Antibody Fv edits against the thioesterase THEM4

The target is acyl-coenzyme A thioesterase THEM4 from an Omnitrophica bacterium.

Target sequence: MKKLELKDDGFCFVCGKKNRFGLKIDFTLEKPDKISCEFTPQKQHQGYANIVHGGIIGLILDEAMVQLLWKQGKLAVTADFQMRLREAAYTGEKLNFCARITKRKKRLIHTEATCCNMRGGIIAHAQAKCVLV

Starting Fv, numbered sequentially along each chain: VH: EVQLQQSGAELVKPGASVKLSCTASGFTIYDYFLHWVKQRPEQGLEWIGRIYSRYDIVKYDPKFQGKATITADTSSNTAYLQLSSLTSEDTAVYYCARESSLDYWGQGTTLTVSS VL: DIVLTQSQKFMSTSVGDRVSVTCKASQNVGKNLAWYQQKPGQSPKALIYSITRRSSGVPDRFTGSGSGTDFTLTISNVQSEDLAEYFCQQSYSYSSTFGGGTKLEIK

Folding the sequences together gives this model.
Amino acid sequence: MKKLELKDDGFCFVCGKKNRFGLKIDFTLEKPDKISCEFTPQKQHQGYANIVHGGIIGLILDEAMVQLLWKQGKLAVTADFQMRLREAAYTGEKLNFCARITKRKKRLIHTEATCCNMRGGIIAHAQAKCVLV
Amino acid sequence: EVQLQQSGAELVKPGASVKLSCTASGFTIYDYFLHWVKQRPEQGLEWIGRIYSRYDIVKYDPKFQGKATITADTSSNTAYLQLSSLTSEDTAVYYCARESSLDYWGQGTTLTVSS
Amino acid sequence: DIVLTQSQKFMSTSVGDRVSVTCKASQNVGKNLAWYQQKPGQSPKALIYSITRRSSGVPDRFTGSGSGTDFTLTISNVQSEDLAEYFCQQSYSYSSTFGGGTKLEIK
């Protein structure tokens, strides 16, 4: 059976530079097992008026955890993703996202990620299980 | 009752190093950004840097790269600011702060660099 | 660096008056603009974040306004305890910067 082939064609909604509708986020590998990015949501990313859609936050948290593995040369897919939204995030405010590897067992990699506003308030926390392909 | 308690005033000679402390109560520094800010009368407030202890990520203003080292010890709930190769330009009040919903600045530590 | 300019270094007013402190950023900072109050001999205290949002315990006579590069802190019905220096701050860049401050004197 042929292996699942994962390729980056530049159209990822979160990090793809060719996706004109995407977020075009640059991720920085801070340490071998830790990654970060910053993003300022705009009006088009809202849910309720002036409040960032929780799904946008979730997309970036998920991508941060996958990008962490990608930048280590590991091809993986998200098998399980859980997020808790703690506070509202507002459009026009810069958000900080960090992710780390918490556990690895063969092809299963556990990760976590946190979204904060620039004042240090925790907006959301997520955990994921990623499977190497 | 969030509080940030900073270490006492320091009088040091040029060329020395100093390590200032900031101990939190009412919250864990593990889950928050902790910032350091320098204040001089003519220069106003200058952001030095921040630490996010959960991820052990530190960011500095370029002017303080090489001058300042920010660390934290989550077991003692204390952040530290180390300043090296001290000069008279380092004479200032230094604040630690947690900028989540405000009023969470330490009382400040006065550092005097004098021969 | 994003430079924040508070063009008035000193302002004088009377109890009951309305005063406006201005802050101009060298580039668009979005909503990443805050205001701080520092009374003589004290640490800074946050007043306003995200341009318009009052911090907990801040009286409603303190209001923030503006957008993009031009921001204003307005103090209505000034009280004697409002004697302080007022600073704006941007947090758009990871290297945050502060305005030079405006000292408010109360007659």
């Amino acid at each position: 059976m042929k292996k699942l082939e994962l390729k980056d064609d530049g159209f990822c909604f979160v990090c793809g530079k060719k996706n004109r509708f995407g977020l075009k986020i640059d991720f920085t590998l801070e340490k071998p097992d830790k990654i970060s990015c910053e993003f300022t949501p705009q009006k088009q990313h809202q849910g309720y008026a002036n409040i960032v859609h929780g799904g946008i936050i979730g997309l970036i948290l998920d991508e941060a955890m996958v990008q962490l593995l990608w930048k280590q040369g590991k091809l993986a897919v998200t098998a399980d993703f859980q997020m808790r939204l703690r506070e509202a995030a507002y459009t026009g405010e810069k958000l900080n996202f960090c992710a780390r590897i918490t556990k690895r067992k063969k092809r299963l990699i556990h990760t976590e990620a946190t979204c904060c506003n620039m004042r240090g308030g925790i907006i959301a926390h997520a955990q994921a299980k990623c499977v190497l392909v | 009752e969030v509080q940030l308690q900073q270490s006492g005033a320091e009088l040091v000679k040029p060329g020395a190093s100093v390590k200032l402390s900031c101990t939190a109560s009412g919250f864990t520094i593990y889950d928050y950004f902790l910032h350091w800010v320098k204040q001089r009368p003519e220069q106003g407030l200058e952001w030095i840097g921040r630490i996010y202890s959960r991820y052990d990520i530190v960011k500095y203003d370029p002017k303080f790269q090489g001058k300042a080292t920010i660390t934290a010890d989550t077991s003692s709930n204390t952040a530290y600011l180390q300043l090296s190769s001290l000069t008279s330009e380092d004479t200032a009040v230094y604040y630690c702060a947690r900028e989540s919903s405000l009023d969470y600045w330490g009382q400040g530590t006065t550092l005097t660099v004098s021969s | 660096d994003i430079v924040l300019t508070q063009s008035q270094k000193f302002m004088s007013t009377s109890v009951g008056d309305r005063v406006s402190v201005t802050c101009k950023a060298s580039q668009n900072v979005g909503k990443n603009l805050a205001w701080y109050q520092q009374k003589p001999g004290q640490s800074p205290k946050a007043l306003i974040y995200s341009i318009t949002r009052r911090s907990s315990g801040v009286p409603d006579r303190f209001t923030g306004s503006g957008s993009g590069t031009d921001f204003t802190l307005t103090i209505s019905n000034v009280q004697s305890e409002d004697l302080a220096e007022y600073f704006c701050q941007q947090s758009y860049s990871y290297s945050s910067t502060f305005g030079g401050g405006t000292k408010l004197e109360i007659k």

All structures and outcomes here are computed predictions that no experiment has checked.

With H:p.Tyr32Glu + H:p.Tyr55Phe + L:p.Asn32Tyr + L:p.Tyr94Trp introduced (H: and L: mark the binder's heavy and light chains; target residues have no prefix), predicted affinity rises. H:Glu32 forms a salt bridge with Arg86, where tyrosine only grazed Gly120. H:Phe55 gives up hydrogen bonds to Cys98 and Thr114 but extends its packing to Glu112, Ala113 and His125. L:Tyr32 trades bonds to the target backbone for bonds to Glu93 and Arg119, and L:Trp94 settles against Met118. The pose also shifts, so no single edit can take the credit. This design becomes the parent, the one that further edits build on.

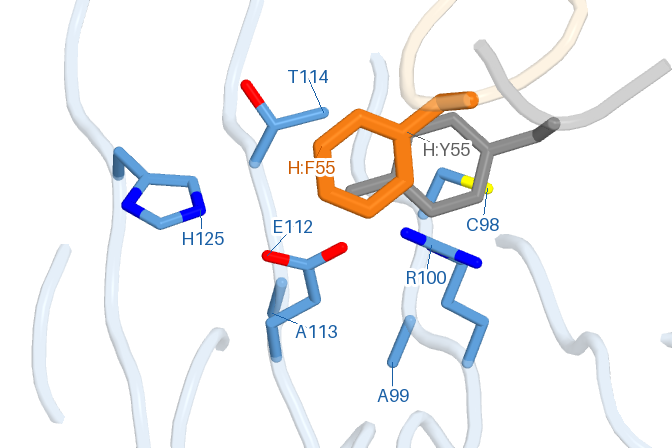
H:p.Tyr55Phe, with the old side chain gray, the new one orange, and target residues including Cys98, Arg100 and Thr114 blue. In every panel, a dashed line is a polar contact in that particular model; the text goes by what most predictions agree on, which may be fewer bonds.

Should H:p.Val58Ile + L:p.Ser55Phe be adopted, the target is predicted to be held more tightly. Both edits add hydrophobic bulk, in CDR-H2 and CDR-L2 respectively, but neither position steadily touches the target before or after, so the contacts don't explain the gain. Both carry forward.

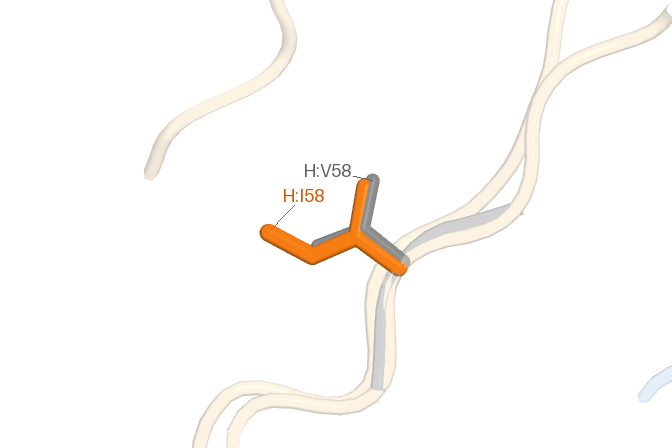
H:p.Val58Ile, with no target residue close enough to draw.

The H:p.Arg50Asn + H:p.Glu99Leu + H:p.Ser100Gly change seems to hurt predicted binding. H:Arg50 hydrogen-bonds to the Met118 backbone and lies against Arg119 and Gly120, a loop the shorter asparagine probably cannot reach. Glycine at H:100 loses packing on the same loop. H:Leu99 gains a backbone bond to Gly121, but the pose moves and L:Tyr32 loses its bond to Glu93. The parent stays.

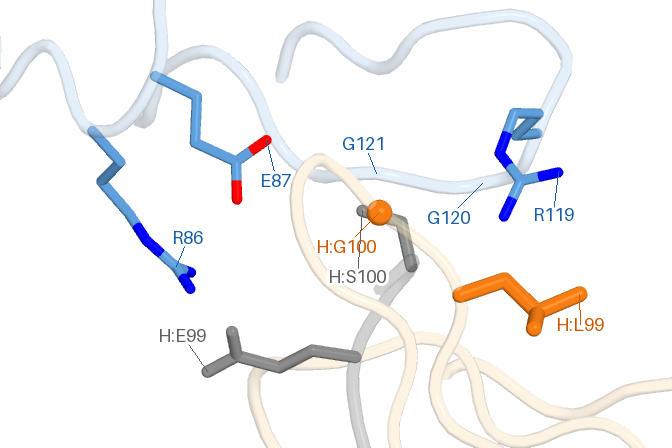
H:p.Ser100Gly + H:p.Glu99Leu near Arg119, Gly120 and Gly121.

The H:p.Phe33Trp + H:p.Phe55Pro + H:p.Ile57Val + L:p.Tyr32Trp variant shows greatly reduced predicted binding and is dropped. No reliable pose emerges, so only the old contacts offer clues. Proline likely cannot cover the strand surface under H:Phe55, and it constrains the loop. The tryptophans may crowd the sites where H:Phe33 meets Cys116 and Ile122 and L:Tyr32 meets Arg119.

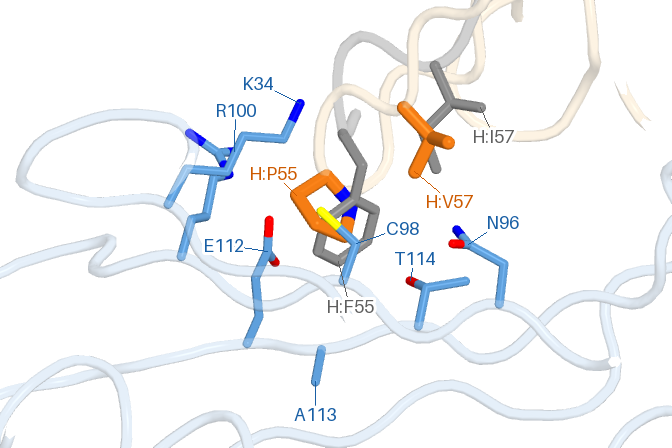
H:p.Phe55Pro + H:p.Ile57Val near Lys34, Cys98 and Thr114.

The binder bearing H:p.Tyr30Arg + H:p.Phe55His is predicted to fall far short of the parent. Its placement is uncertain. Arginine replaces a tyrosine hydrogen-bonded to Arg100, which could bring positive charges together, and histidine offers a smaller, more polar ring for the patch around Cys98.

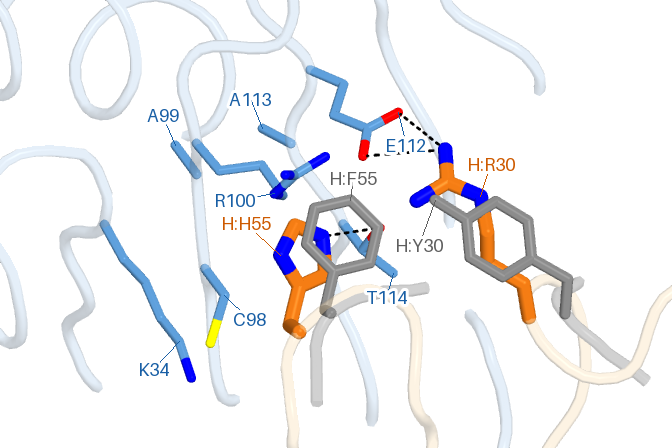
H:p.Phe55His + H:p.Tyr30Arg near Cys98, Arg100 and Glu112.

With L:p.Gly30Asn + L:p.Tyr92Gly introduced, predicted affinity holds about steady. Neither position has a lasting target contact in either form, which may be why removing a whole aromatic ring shows no clear cost. The parent is kept.

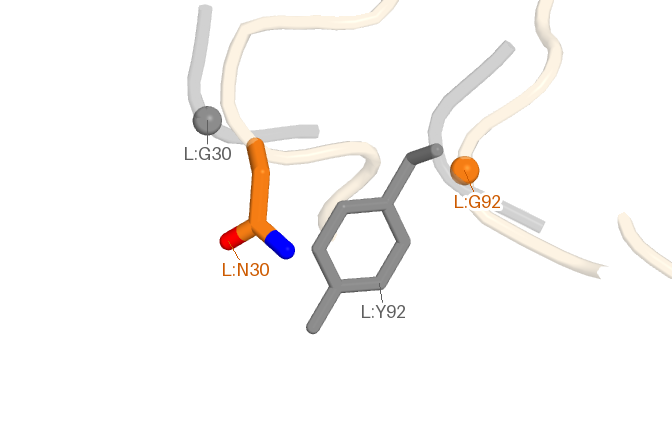
L:p.Gly30Asn + L:p.Tyr92Gly, with no target residue in range.

Should H:p.Phe55Asn + L:p.Ser91Asp be adopted, the target is expected to be held far more weakly. Aspartate looks reasonable where L:Ser91 rests against Arg119, but there is no dependable pose in which to check for a salt bridge. A small polar amide probably cannot replace the broad packing of H:Phe55. Neither edit is kept.

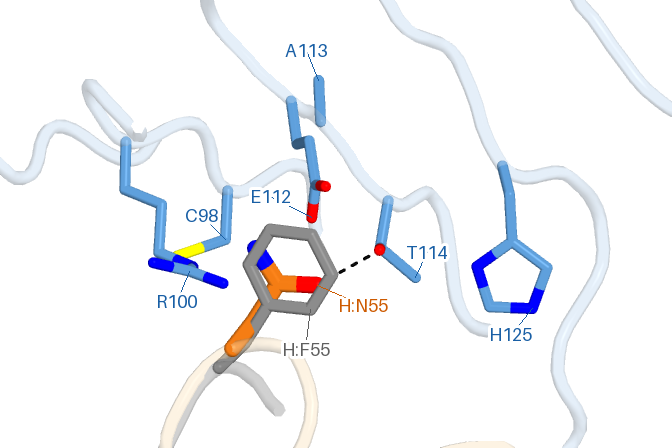
H:p.Phe55Asn near Cys98, Thr114 and His125.

The H:p.Glu32Tyr + H:p.Phe55Tyr + H:p.Leu102Phe + L:p.Tyr32Asn change seems to hurt predicted binding badly and is discarded. It restores three starting residues and gives no trustworthy pose. Gone are the charge that pairs with Arg86 and the ring against Glu93 and Arg119, while H:55 regains a hydroxyl that may not suit the parent's packing. H:Leu102 has no steady contact to lose.

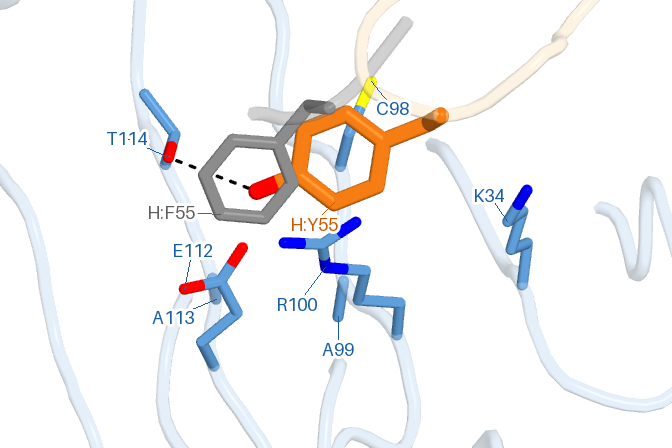
H:p.Phe55Tyr near Cys98, Arg100 and Thr114.

The L:p.Thr52Ser + L:p.Tyr92Gly variant shows essentially unchanged predicted binding. Neither the old nor the new residues engage the target consistently, again suggesting that the ring at L:92 is dispensable. The parent stays.

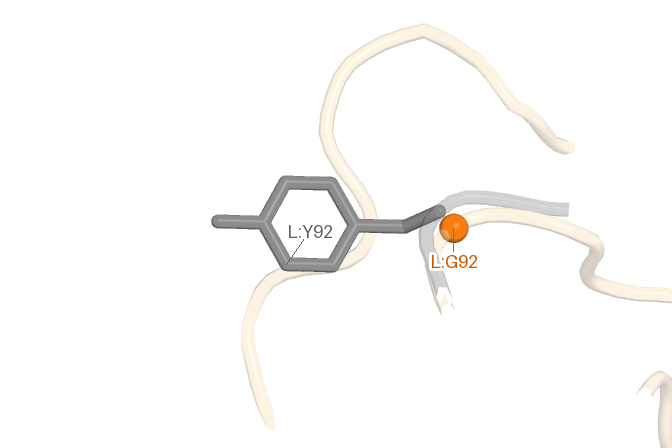
L:p.Tyr92Gly, with no target residue near enough to show.

The binder bearing H:p.Glu32Arg + H:p.Phe55His is predicted to underperform the parent by a wide margin. The salt bridge to Arg86 becomes a close approach of two positive charges. H:His55 hydrogen-bonds to Thr114 but no longer packs against Glu112, Ala113 or His125. Repulsion and lost packing may both contribute.

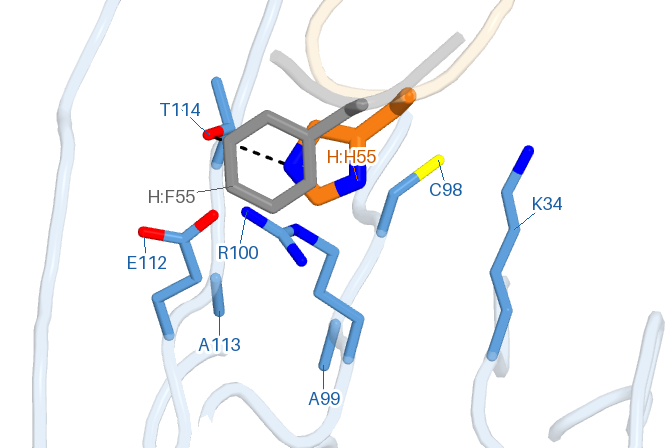
H:p.Phe55His near Cys98, Ala99 and Thr114.

With L:p.Tyr92Gly + L:p.Ser95Lys + L:p.Ser96Tyr introduced, predicted affinity rises, giving a new parent. None of the old CDR-L3 residues at these positions holds the target steadily. The longer L:Tyr96 now hydrogen-bonds to the Arg119 backbone, while L:Gly92 brushes Arg119 and L:Lys95 stays clear. The new bond is a plausible, though not isolated, source of the gain. In exchange, H:Arg50 and H:Ser100 stop packing against Arg119, and L:Tyr32 loses its bond to Glu93.

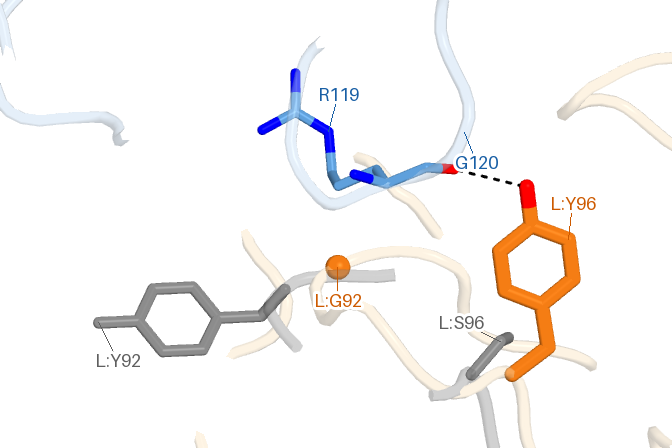
L:p.Ser96Tyr + L:p.Tyr92Gly near Arg119 and Gly120.

Should H:p.Asp31Ser + H:p.Ile57Pro + L:p.Lys31Trp be adopted, the target is predicted to be held much more weakly. H:Ser31 keeps the bond to Arg86, which runs through the binder's backbone. Tryptophan replaces the hydrogen bond from L:Lys31 to Tyr90 with packing. H:Ile57 has only glancing contacts to lose, but proline may distort CDR-H2, since nearby H:Phe55 loses its backbone bond to Lys34. The edits are dropped.

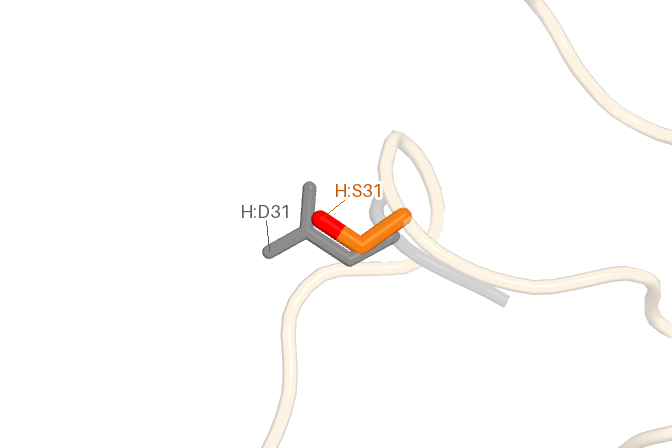
H:p.Asp31Ser, with no target residue close enough to draw.

The H:p.Tyr30Lys + H:p.Phe33Gly + L:p.Tyr32Arg change seems to hurt predicted binding severely and is set aside. Tyrosines that hydrogen-bond to Arg100 and Arg119 become positive charges beside those same arginines. Glycine strips away the packing of H:Phe33 against Cys116, Gly120 and Ile122, and the bond from L:Lys31 to Tyr90 also disappears.

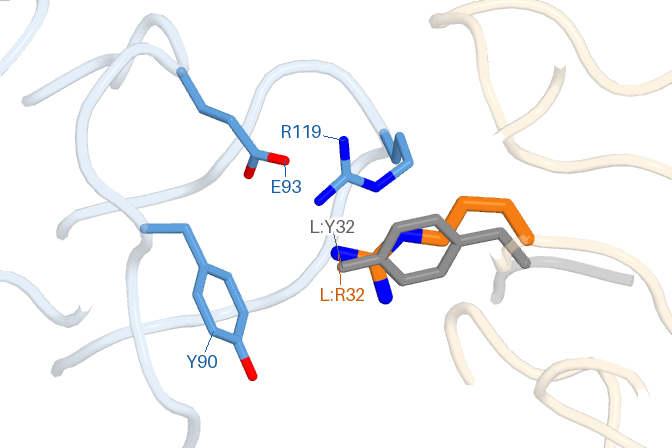
L:p.Tyr32Arg near Tyr90, Glu93 and Arg119.

The H:p.Tyr30Ser + H:p.Glu99Ser variant shows improved predicted binding and becomes the parent. H:Ser30 gives up the hydrogen bond to Arg100, so that bond appears unnecessary, and H:99 has no steady contact either way. Elsewhere, H:Tyr52 gains a bond to Thr114. That bond also appears in weaker designs, so the contacts don't fully explain the gain.

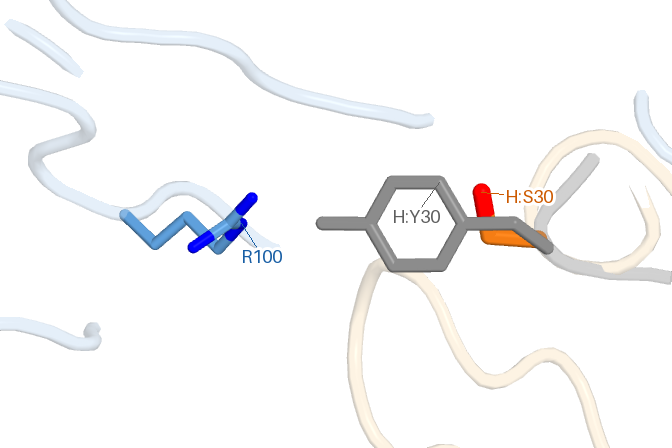
H:p.Tyr30Ser beside Arg100.

The binder bearing H:p.Phe33Met + L:p.Gly92Asp is predicted to perform like the parent, which is kept. Methionine retains the packing against Gly120 but not against Cys116 or Ile122, suggesting that a flexible hydrophobic chain can stand in for the ring. L:Asp92, like glycine, only skims Arg119 and forms no salt bridge.

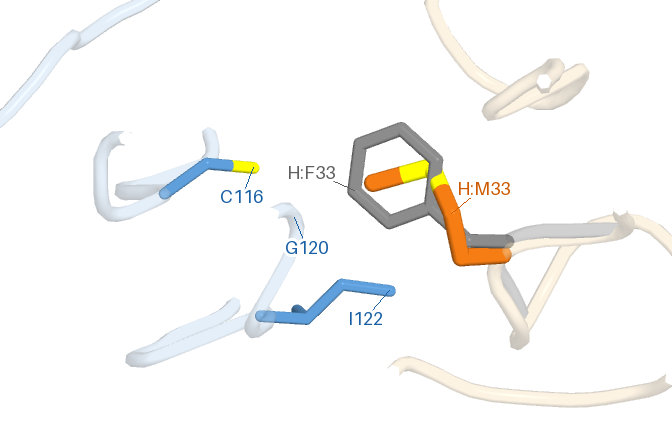
H:p.Phe33Met near Cys116, Gly120 and Ile122.

With H:p.Phe55Ile + L:p.Lys31Arg introduced, predicted affinity falls sharply. Isoleucine is still hydrophobic but loses the packing against Arg100 and His125, so the reach and flat face of the ring may matter. L:Arg31 keeps the charge of lysine yet loses the bond to Tyr90. Neither edit carries forward.

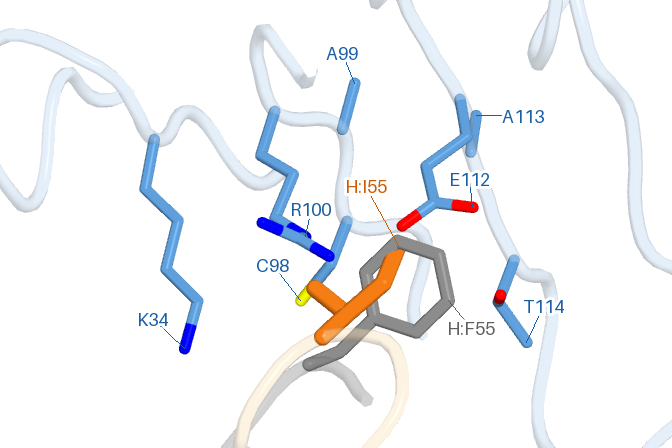
H:p.Phe55Ile near Cys98, Arg100 and Glu112.

Should H:p.Leu34Met + H:p.Ser101Lys + L:p.Gly30Asn + L:p.Lys95Arg be adopted, the target is expected to be held about as tightly. None of these positions makes a persistent target contact before or after, which fits the flat result. The parent stays.

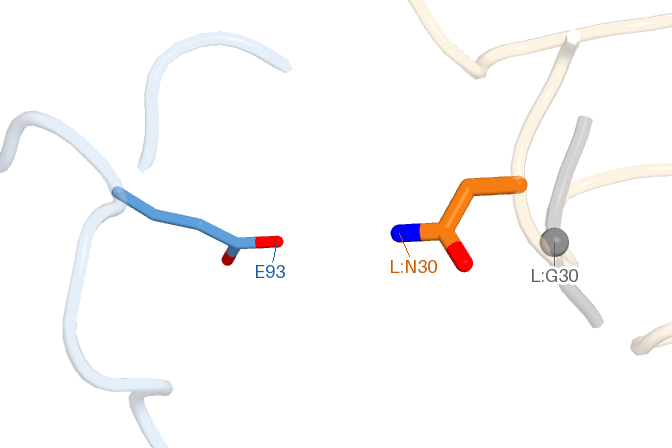
L:p.Gly30Asn near Glu93.

The best design overall is the parent produced by H:p.Tyr30Ser + H:p.Glu99Ser. It is predicted to bind far better than the start, with a confidently modelled interface.

Final Fv: VH: EVQLQQSGAELVKPGASVKLSCTASGFTISDEFLHWVKQRPEQGLEWIGRIYSRFDIIKYDPKFQGKATITADTSSNTAYLQLSSLTSEDTAVYYCARSSSLDYWGQGTTLTVSS VL: DIVLTQSQKFMSTSVGDRVSVTCKASQNVGKYLAWYQQKPGQSPKALIYSITRRFSGVPDRFTGSGSGTDFTLTISNVQSEDLAEYFCQQSGSWKYTFGGGTKLEIK

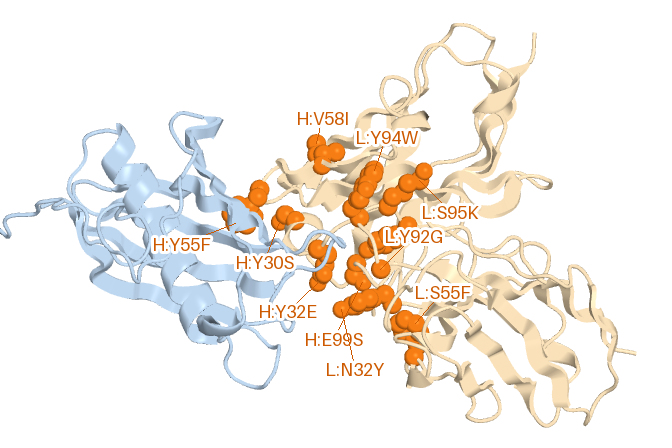
The final complex, with the target pale blue, the binder pale orange and side chains that differ from the start as orange spheres.

Against this target, the predictions favor phenylalanine at H:55, spread over the strand surface around Cys98, Arg100, Thr114 and His125. Every design that replaces it fares far worse, though always with other edits present. They also favor an acid at H:32 facing Arg86 and a hydrophobic side chain such as phenylalanine or methionine at H:33. H:Tyr52 against Thr114 and H:Arg54 paired with Glu112 add support, but neither is varied.

Around the target's Arg119 loop, the favored side chains are long enough to make hydrogen bonds: H:Arg50 to the Met118 backbone, and L:Tyr32 and L:Tyr96 to Arg119. L:Lys31 looks worth keeping for its bond to Tyr90, while H:30 can be small and L:92 is tolerant. The predictions argue against new positive charges at H:30, H:32 or L:32, which all face target arginines, and against proline at H:55 or H:57 or glycine at H:33. Each preference is inferred from edits made in groups.